Recognition of a DUF2383 domain by a nanobody

A tyrosine lies between two methionines on a helical face of the target, a DUF2383 domain-containing protein from Rhodobacterales. Its ring and hydroxyl offer both nonpolar and polar chemistry, and a row of glutamates runs along a neighbouring helix.

Target sequence: MSQRLNNLNTIVAVLKSGAEFYRKASRATGKTELESLFIEHAELREKVAVELSELIDEAGHEPAEASTVEQGRAHLTRIGTIFNDRDDTLVSGLEEHEDRTLAAFREAIQHRDNERDKPMLESYMQMFQHSHDKMRALKQAA

Starting nanobody: EVQLVESGGGVVQPGGSLRLSCVASRIIKRIFAMAWYRQTPGNQRDWLATIAVGNYTRYADSVKGRFTVSRDNAKNTVYLQMNSLRPEDTALYYCRDLRRDYWGQGTLVTVSS

This is the structural model for those sequences.
């Protein structure tokens, strides 16, 4: 598999794990507005993961599954809800996951082998940054 | 074979408006991320606007506030509404499918008195 496709597959893995994390958080929160926001964020990640997975599959390679490293971090966040404020712990873990998701996009955008992908990846990265700003604003209003 | 077909270009006076269309062929089942570019002779294509999944839009500073990108998924079409046109907007306008890197052949916009 080319480095171009490896970089796209890294993004697929973090998007899939992020969607899982958001869906689990939506079931764990006690606040209706957070539940709705978390579902919206999960759906967005799923849609982009599907699009990128189609490119990888069309090139004759297997699209990545969810990142096991990120699944582990999400598990530790859920354990943290036992000892700390639940929604603050969930939002903090999700924001950290989003930072690593944006980092995966930046790494691919800067890579020479992904030059043809750059306009698409920049658009998705801006979309996820906008969604993150919405979540940050909601947290701050609490 | 992939076809993106731009249309709606023409001659318009400064301050006028045009709406460009980009119709995607049957190979593009639905629009995910599409962009508009323009090109003047002797120059590279300049990015103008993108519409992505979730109807998220971005604009180059040179057209922000004057141009609006939108889409109609039922018609598999992306639009560029261009308002307050200036002579420097004269160019060949292209749409681009960002997912598969397909380009249309362009539609000419001329802004002159």
């Amino acid at each position: 598999m080319s480095q171009r496709l490896n970089n796209l597959n890294t993004i697929v893995a973090v998007l899939k794990s992020g969607a899982e994390f958001y869906r689990k958080a939506s079931r764990a929160t006690g606040k209706t507005e957070l539940e709705s926001l978390f579902i919206e964020h999960a759906e967005l990640r799923e849609k982009v993961a599907v699009e990128l997975s189609e490119l990888i599959d069309e090139a004759g390679h297997e699209p990545a599954e969810a990142s096991t490293v990120e699944q582990g971090r999400a598990h530790l966040t859920r354990i943290g809800t036992i000892f700390n404020d639940r929604d603050d712990t969930l939002v903090s873990g999700l924001e950290e996951h989003e930072d690593r998701t944006l980092a995966a996009f930046r790494e691919a955008i800067q890579h020479r082998d992904n030059e043809r992908d750059k306009p698409m990846l920049e658009s998705y990265m801006q979309m996820f940054q906008h969604s993150h700003d919405k979540m940050r604003a909601l947290k701050q209003a609490a | 074979e992939v076809q993106l077909v731009e249309s709606g270009g023409g001659v318009v006076q400064p301050g006028g408006s045009l709406r460009l269309s980009c119709v995607a062929s049957r190979i593009i089942k639905r629009i995910f991320a599409m962009a508009w570019y323009r090109q003047t002779p002797g120059n590279q294509r300049d990015w103008l606007a993108t519409i992505a999944v979730g109807n998220y839009t971005r604009y180059a500073d040179s057209v922000k506030g004057r141009f609006t990108v939108s889409r109609d998924n039922a018609k598999n079409t992306v639009y560029l509404q261009m308002n307050s046109l200036r002579p420097e907007d004269t160019a060949l306008y292209y749409c681009r499918d960002l997912r598969r890197d397909y380009w249309g052949q362009g539609t000419l916009v001329t802004v002159s008195s």

The structures and outcomes described here are computed predictions, and none was tested in the laboratory. Residues are numbered sequentially along each chain, not by an antibody scheme. Each mutant was made from the best design so far, called the reference, and compared with it. The first reference was the starting nanobody, which could not be placed on the target with confidence.

The mutation L98K, in the binder's CDR3 loop, is expected to hurt. It exchanged a branched hydrocarbon for a flexible, positively charged side chain. Neither version had a reliable position on the target, so no contact explained the difference, and leucine stayed.

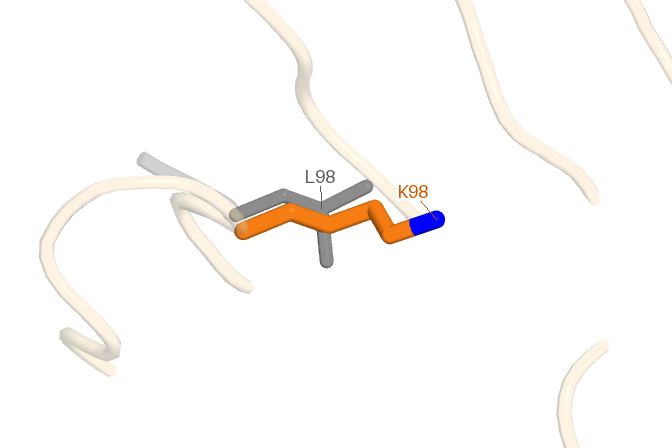
L98K, with the old binder laid onto the new pose and no target residue near enough to draw; close-ups show old side chains in gray, new ones in orange and target residues in blue. In every panel, a dashed line is a polar contact in that particular model; the text counts only contacts that most of the models share.

At the next CDR3 position, R99S is expected to help greatly. With arginine the complex had been ill-defined, whereas the binder's new Ser99 rested against target Leu55. Arginine might seem a natural partner for the glutamates around that leucine, but its bulk probably outweighed any benefit of charge. This mutant became the reference.

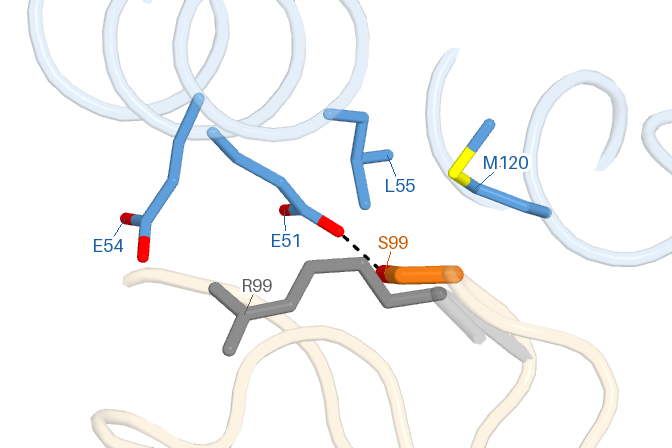
R99S beside target Glu51, Glu54, Leu55 and Met120.

R96V, at the base of CDR3, is expected to hurt. The binder's Arg96 had lain against target Pro119, while valine found no lasting partner, presumably for lack of reach. Binder Ala33 also shifted its contact from target Tyr124, the central tyrosine, to Met120. Arginine was retained.

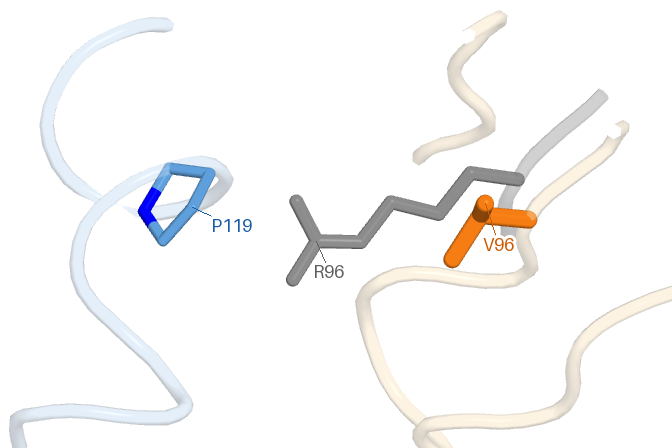
R96V with target Pro119.

Together, F32Y in CDR1 and R58Q in CDR2 are expected to help. The binder's Tyr32 kept the packing that phenylalanine had made against target Glu51 and Glu54, and added a hydrogen bond to Glu54, a natural pairing for a phenolic hydroxyl. Binder Gln58 preserved arginine's hydrogen bond to target Gln126, but packed against Ser123 instead and bonded to it too. The new polar contacts plausibly outweighed a lost contact between binder Val53 and target Met127, although neither mutation could be credited alone. Both were carried forward.

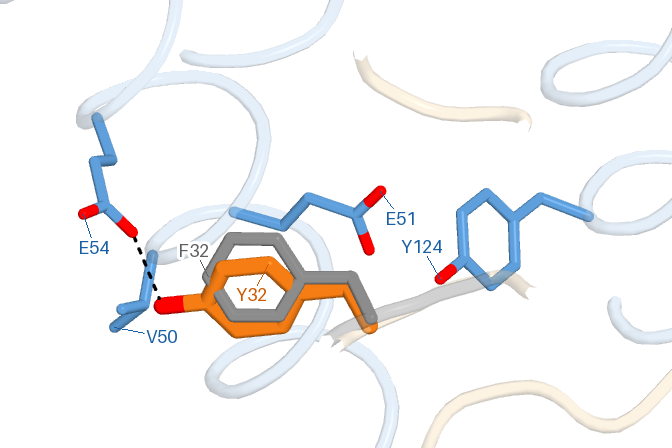
F32Y among target Val50, Glu51, Glu54 and Tyr124.

L98R is expected to hurt severely. In the reference, the binder's Leu98 covered target Pro119 and Met120; with arginine, no dependable binding mode remained. A charged group probably suited this nonpolar patch poorly, and the mutant was dropped.

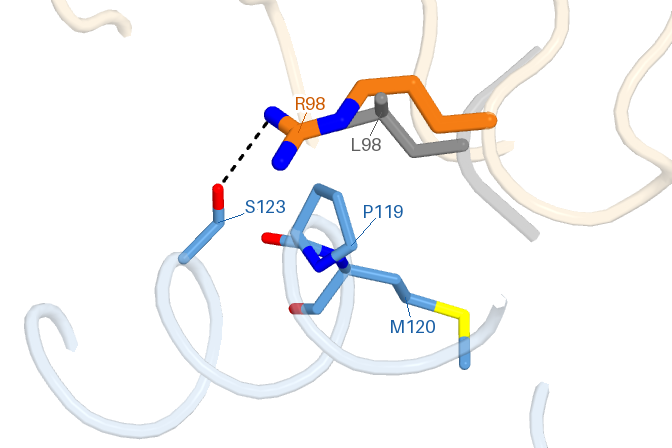
L98R near target Pro119, Met120 and Ser123.

Combining Y32R with S99F is also expected to hurt a great deal. The reference had hydrogen bonds from binder Tyr32 to target Glu54 and, by this stage, from binder Ser99 to target Glu51. The mutant could not be positioned reliably and was discarded. Losing the ring at one position or crowding the other could each have been responsible.

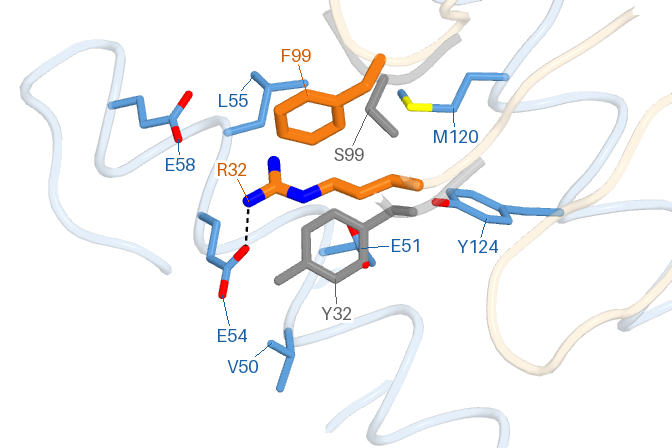
Y32R and S99F with target Glu51, Glu54, Leu55 and their neighbours.

Y32D paired with the CDR3 mutation D101M is expected to hurt badly. The nanobody adopted a different pose, in which its Asp32 only grazed target Glu70, Arg73 and Ala74, and tyrosine's contacts with Glu51 and Glu54 were gone. Binder residue 101 traded a faint contact with target Arg116 for equally faint ones with Ala104 and Glu107. Repulsion between aspartate and the glutamates was a plausible cause, though not isolated. Neither mutation was kept.

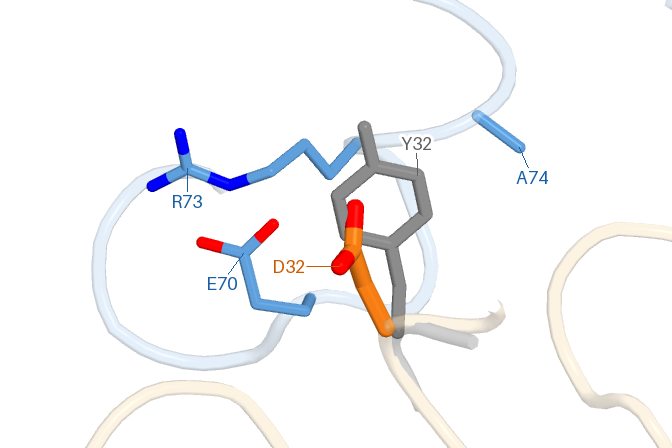
Y32D with target Glu70, Arg73 and Ala74, the old binder laid onto the new pose.

The mutant carrying A33M in CDR1 and A52W in CDR2 is expected to hurt binding considerably. Both binder alanines had sat against target Tyr124, and enlarging them together left no convincing complex. One or both replacements probably exceeded the room around the ring, and the reference stood.

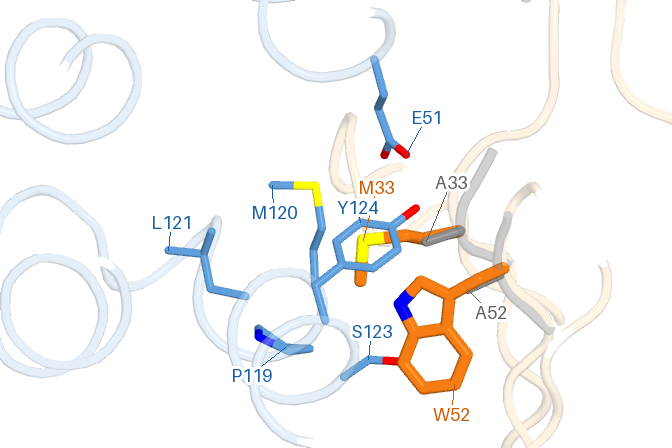
A33M and A52W around target Met120, Ser123 and Tyr124, the mutant laid onto the reference pose.

Q58R with S99R, which restored two original arginines, is expected to hurt greatly. Binder Gln58 had bonded to target Ser123 and Gln126, and binder Ser99 had met Glu51 and Leu55; now the placement was uncertain again. The earlier single mutation at position 99 suggested that this arginine bore much of the blame. The pair was rejected.

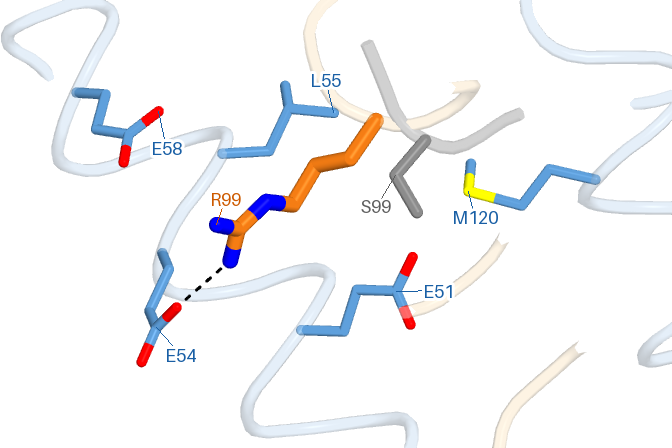
S99R beside target Glu51, Glu54, Leu55, Glu58 and Met120.

On its own, S99E is expected to hurt severely. Serine's hydrogen bond to target Glu51 and its contact with Leu55 gave way to an unresolved complex. Glutamate was probably too large, as arginine seemed to be, and it also brought negative charge toward an acidic helix. Serine stayed.

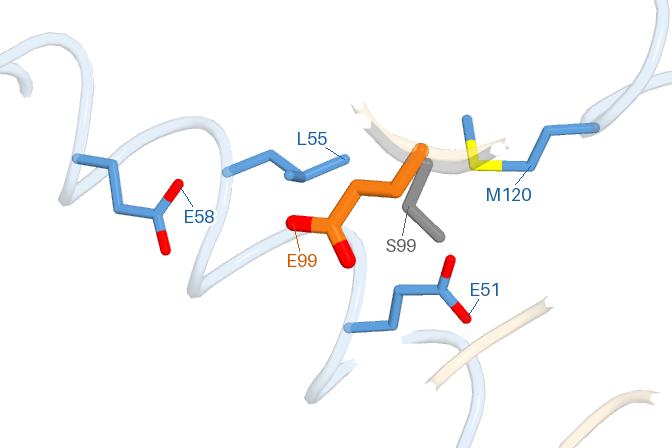
S99E with target Glu51, Leu55, Glu58 and Met120, the mutant laid onto the reference pose.

In CDR2, V53W is expected to hurt. The binder's Val53 had bridged two target helices, touching Lys47 and Val48 on one and Tyr124 on the other. Tryptophan kept only Lys47, which suggested that its broad ring could not settle where the compact valine did. It was not adopted.

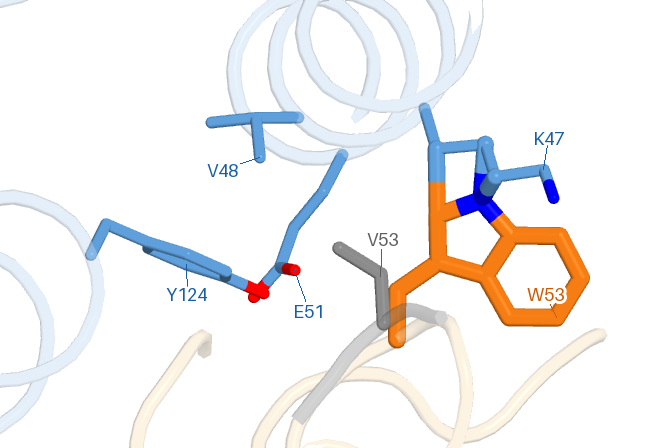
V53W among target Lys47, Val48, Glu51 and Tyr124.

A33P together with the CDR2 mutation Y56W is expected to make little difference. Binder Pro33 kept alanine's contact with target Tyr124 and added Met120, while binder Trp56 kept tyrosine's contact with target Met127 and added His130. Binder Val53 gained Met127, but it and Ala52 both lost Tyr124, and binder Gln58 lost its hydrogen bond to target Ser123. Gains and losses apparently cancelled, and the reference was unchanged.

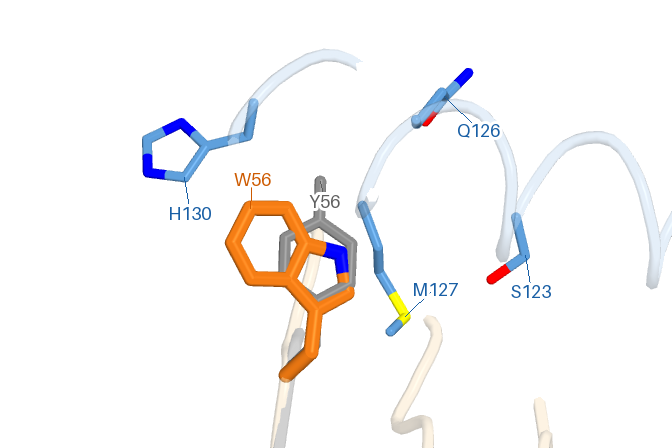
Y56W near target Ser123, Gln126, Met127 and His130.

Made jointly, V53Y and S99L are expected to hurt a great deal. Binder Val53 had nestled among target Lys47, Val48 and Tyr124, and binder Ser99 beside Glu51 and Leu55, but the mutant had no trustworthy pose and was set aside. The result agreed with earlier signs of limited space at both positions, without showing which mattered more.

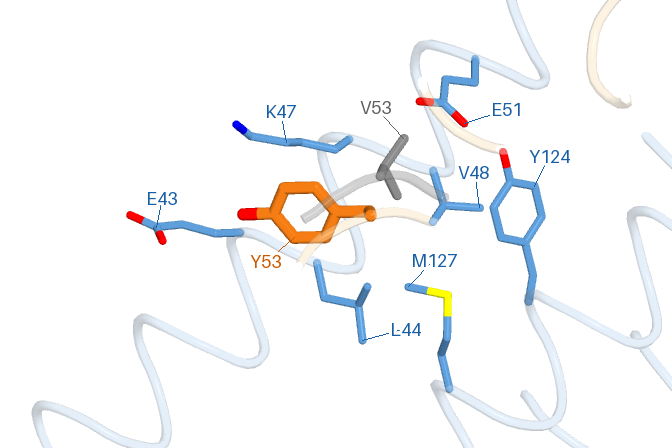
V53Y with target Leu44, Lys47, Val48, Tyr124 and their neighbours.

The conservative mutation L98M is expected to hurt. Methionine touched target Pro119 and Met120 just as leucine had. Elsewhere, binder Ala33 lost target Tyr124 and binder Val53 gained Met127. These contacts did not clearly explain the outcome, and leucine was retained.

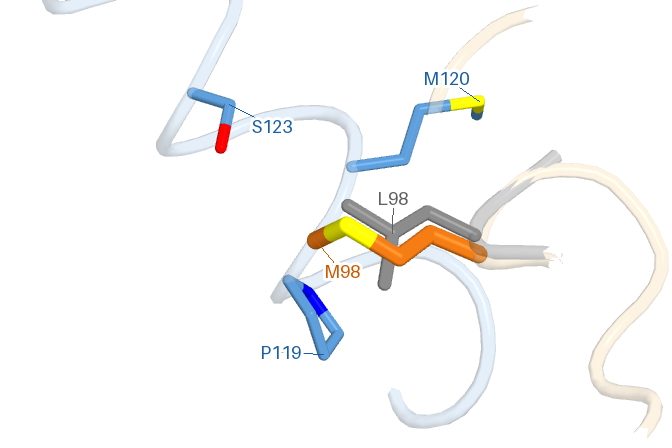
L98M beside target Pro119, Met120 and Ser123.

A52N, in CDR2, is expected to help greatly. The binder's Asn52 still lay against target Tyr124, as alanine had, and added a hydrogen bond to Ser123, from which binder Gln58 withdrew. A backbone hydrogen bond also formed between binder Val53 and Tyr124, and binder Tyr56 reached target Gln126. The short amide seemed to supply a polar partner without crowding the tyrosine. The mutation was kept.

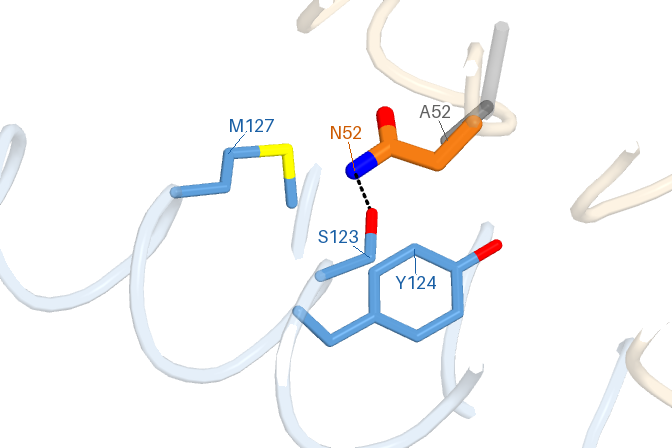
A52N with target Ser123, Tyr124 and Met127.

This last mutant was the best design overall. It carried F32Y, A52N, R58Q and R99S, had a confidently modelled interface, and was predicted to be a far better binder than the starting nanobody.

Final nanobody: EVQLVESGGGVVQPGGSLRLSCVASRIIKRIYAMAWYRQTPGNQRDWLATINVGNYTQYADSVKGRFTVSRDNAKNTVYLQMNSLRPEDTALYYCRDLSRDYWGQGTLVTVSS

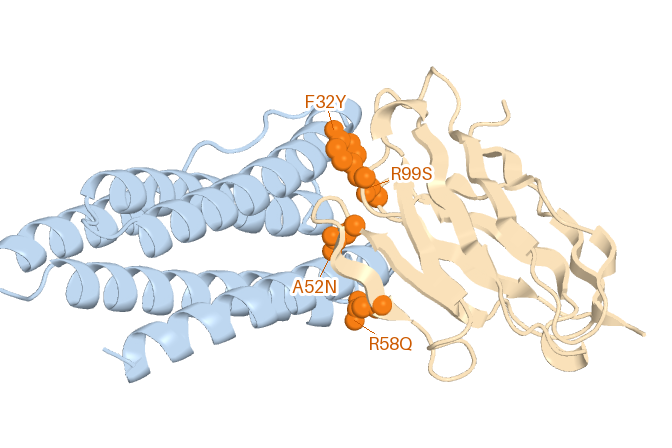
The whole final complex, with the target in pale blue, the binder in pale orange and the side chains that differ from the start as orange spheres.

The predictions favored a binder that surrounded target Tyr124 with compact side chains: Ala33, Val53 and a hydrogen-bonding Asn52 that also engaged target Ser123. Beside them, binder Tyr56 covered target Gln126, Met127 and His130, and binder Gln58 bonded to Gln126. The target's Pro119 and Met120 were best served by leucine at binder position 98, and arginine was preferred to valine at 96. Along the acidic helix, the favored binder offered Tyr32 to Glu54 and a small Ser99 to Glu51 and Leu55, while its Arg100, never varied, formed salt bridges with Glu54 and Glu58 and a backbone hydrogen bond with target Arg116. The predictions argued against positive charge at binder position 98, long charged side chains at 99 and a large aromatic at 53. Less certainly, since the evidence came from double mutants, they also disfavored a charged residue at 32, large hydrophobic residues at 99 and bulk at 33 and 52 together.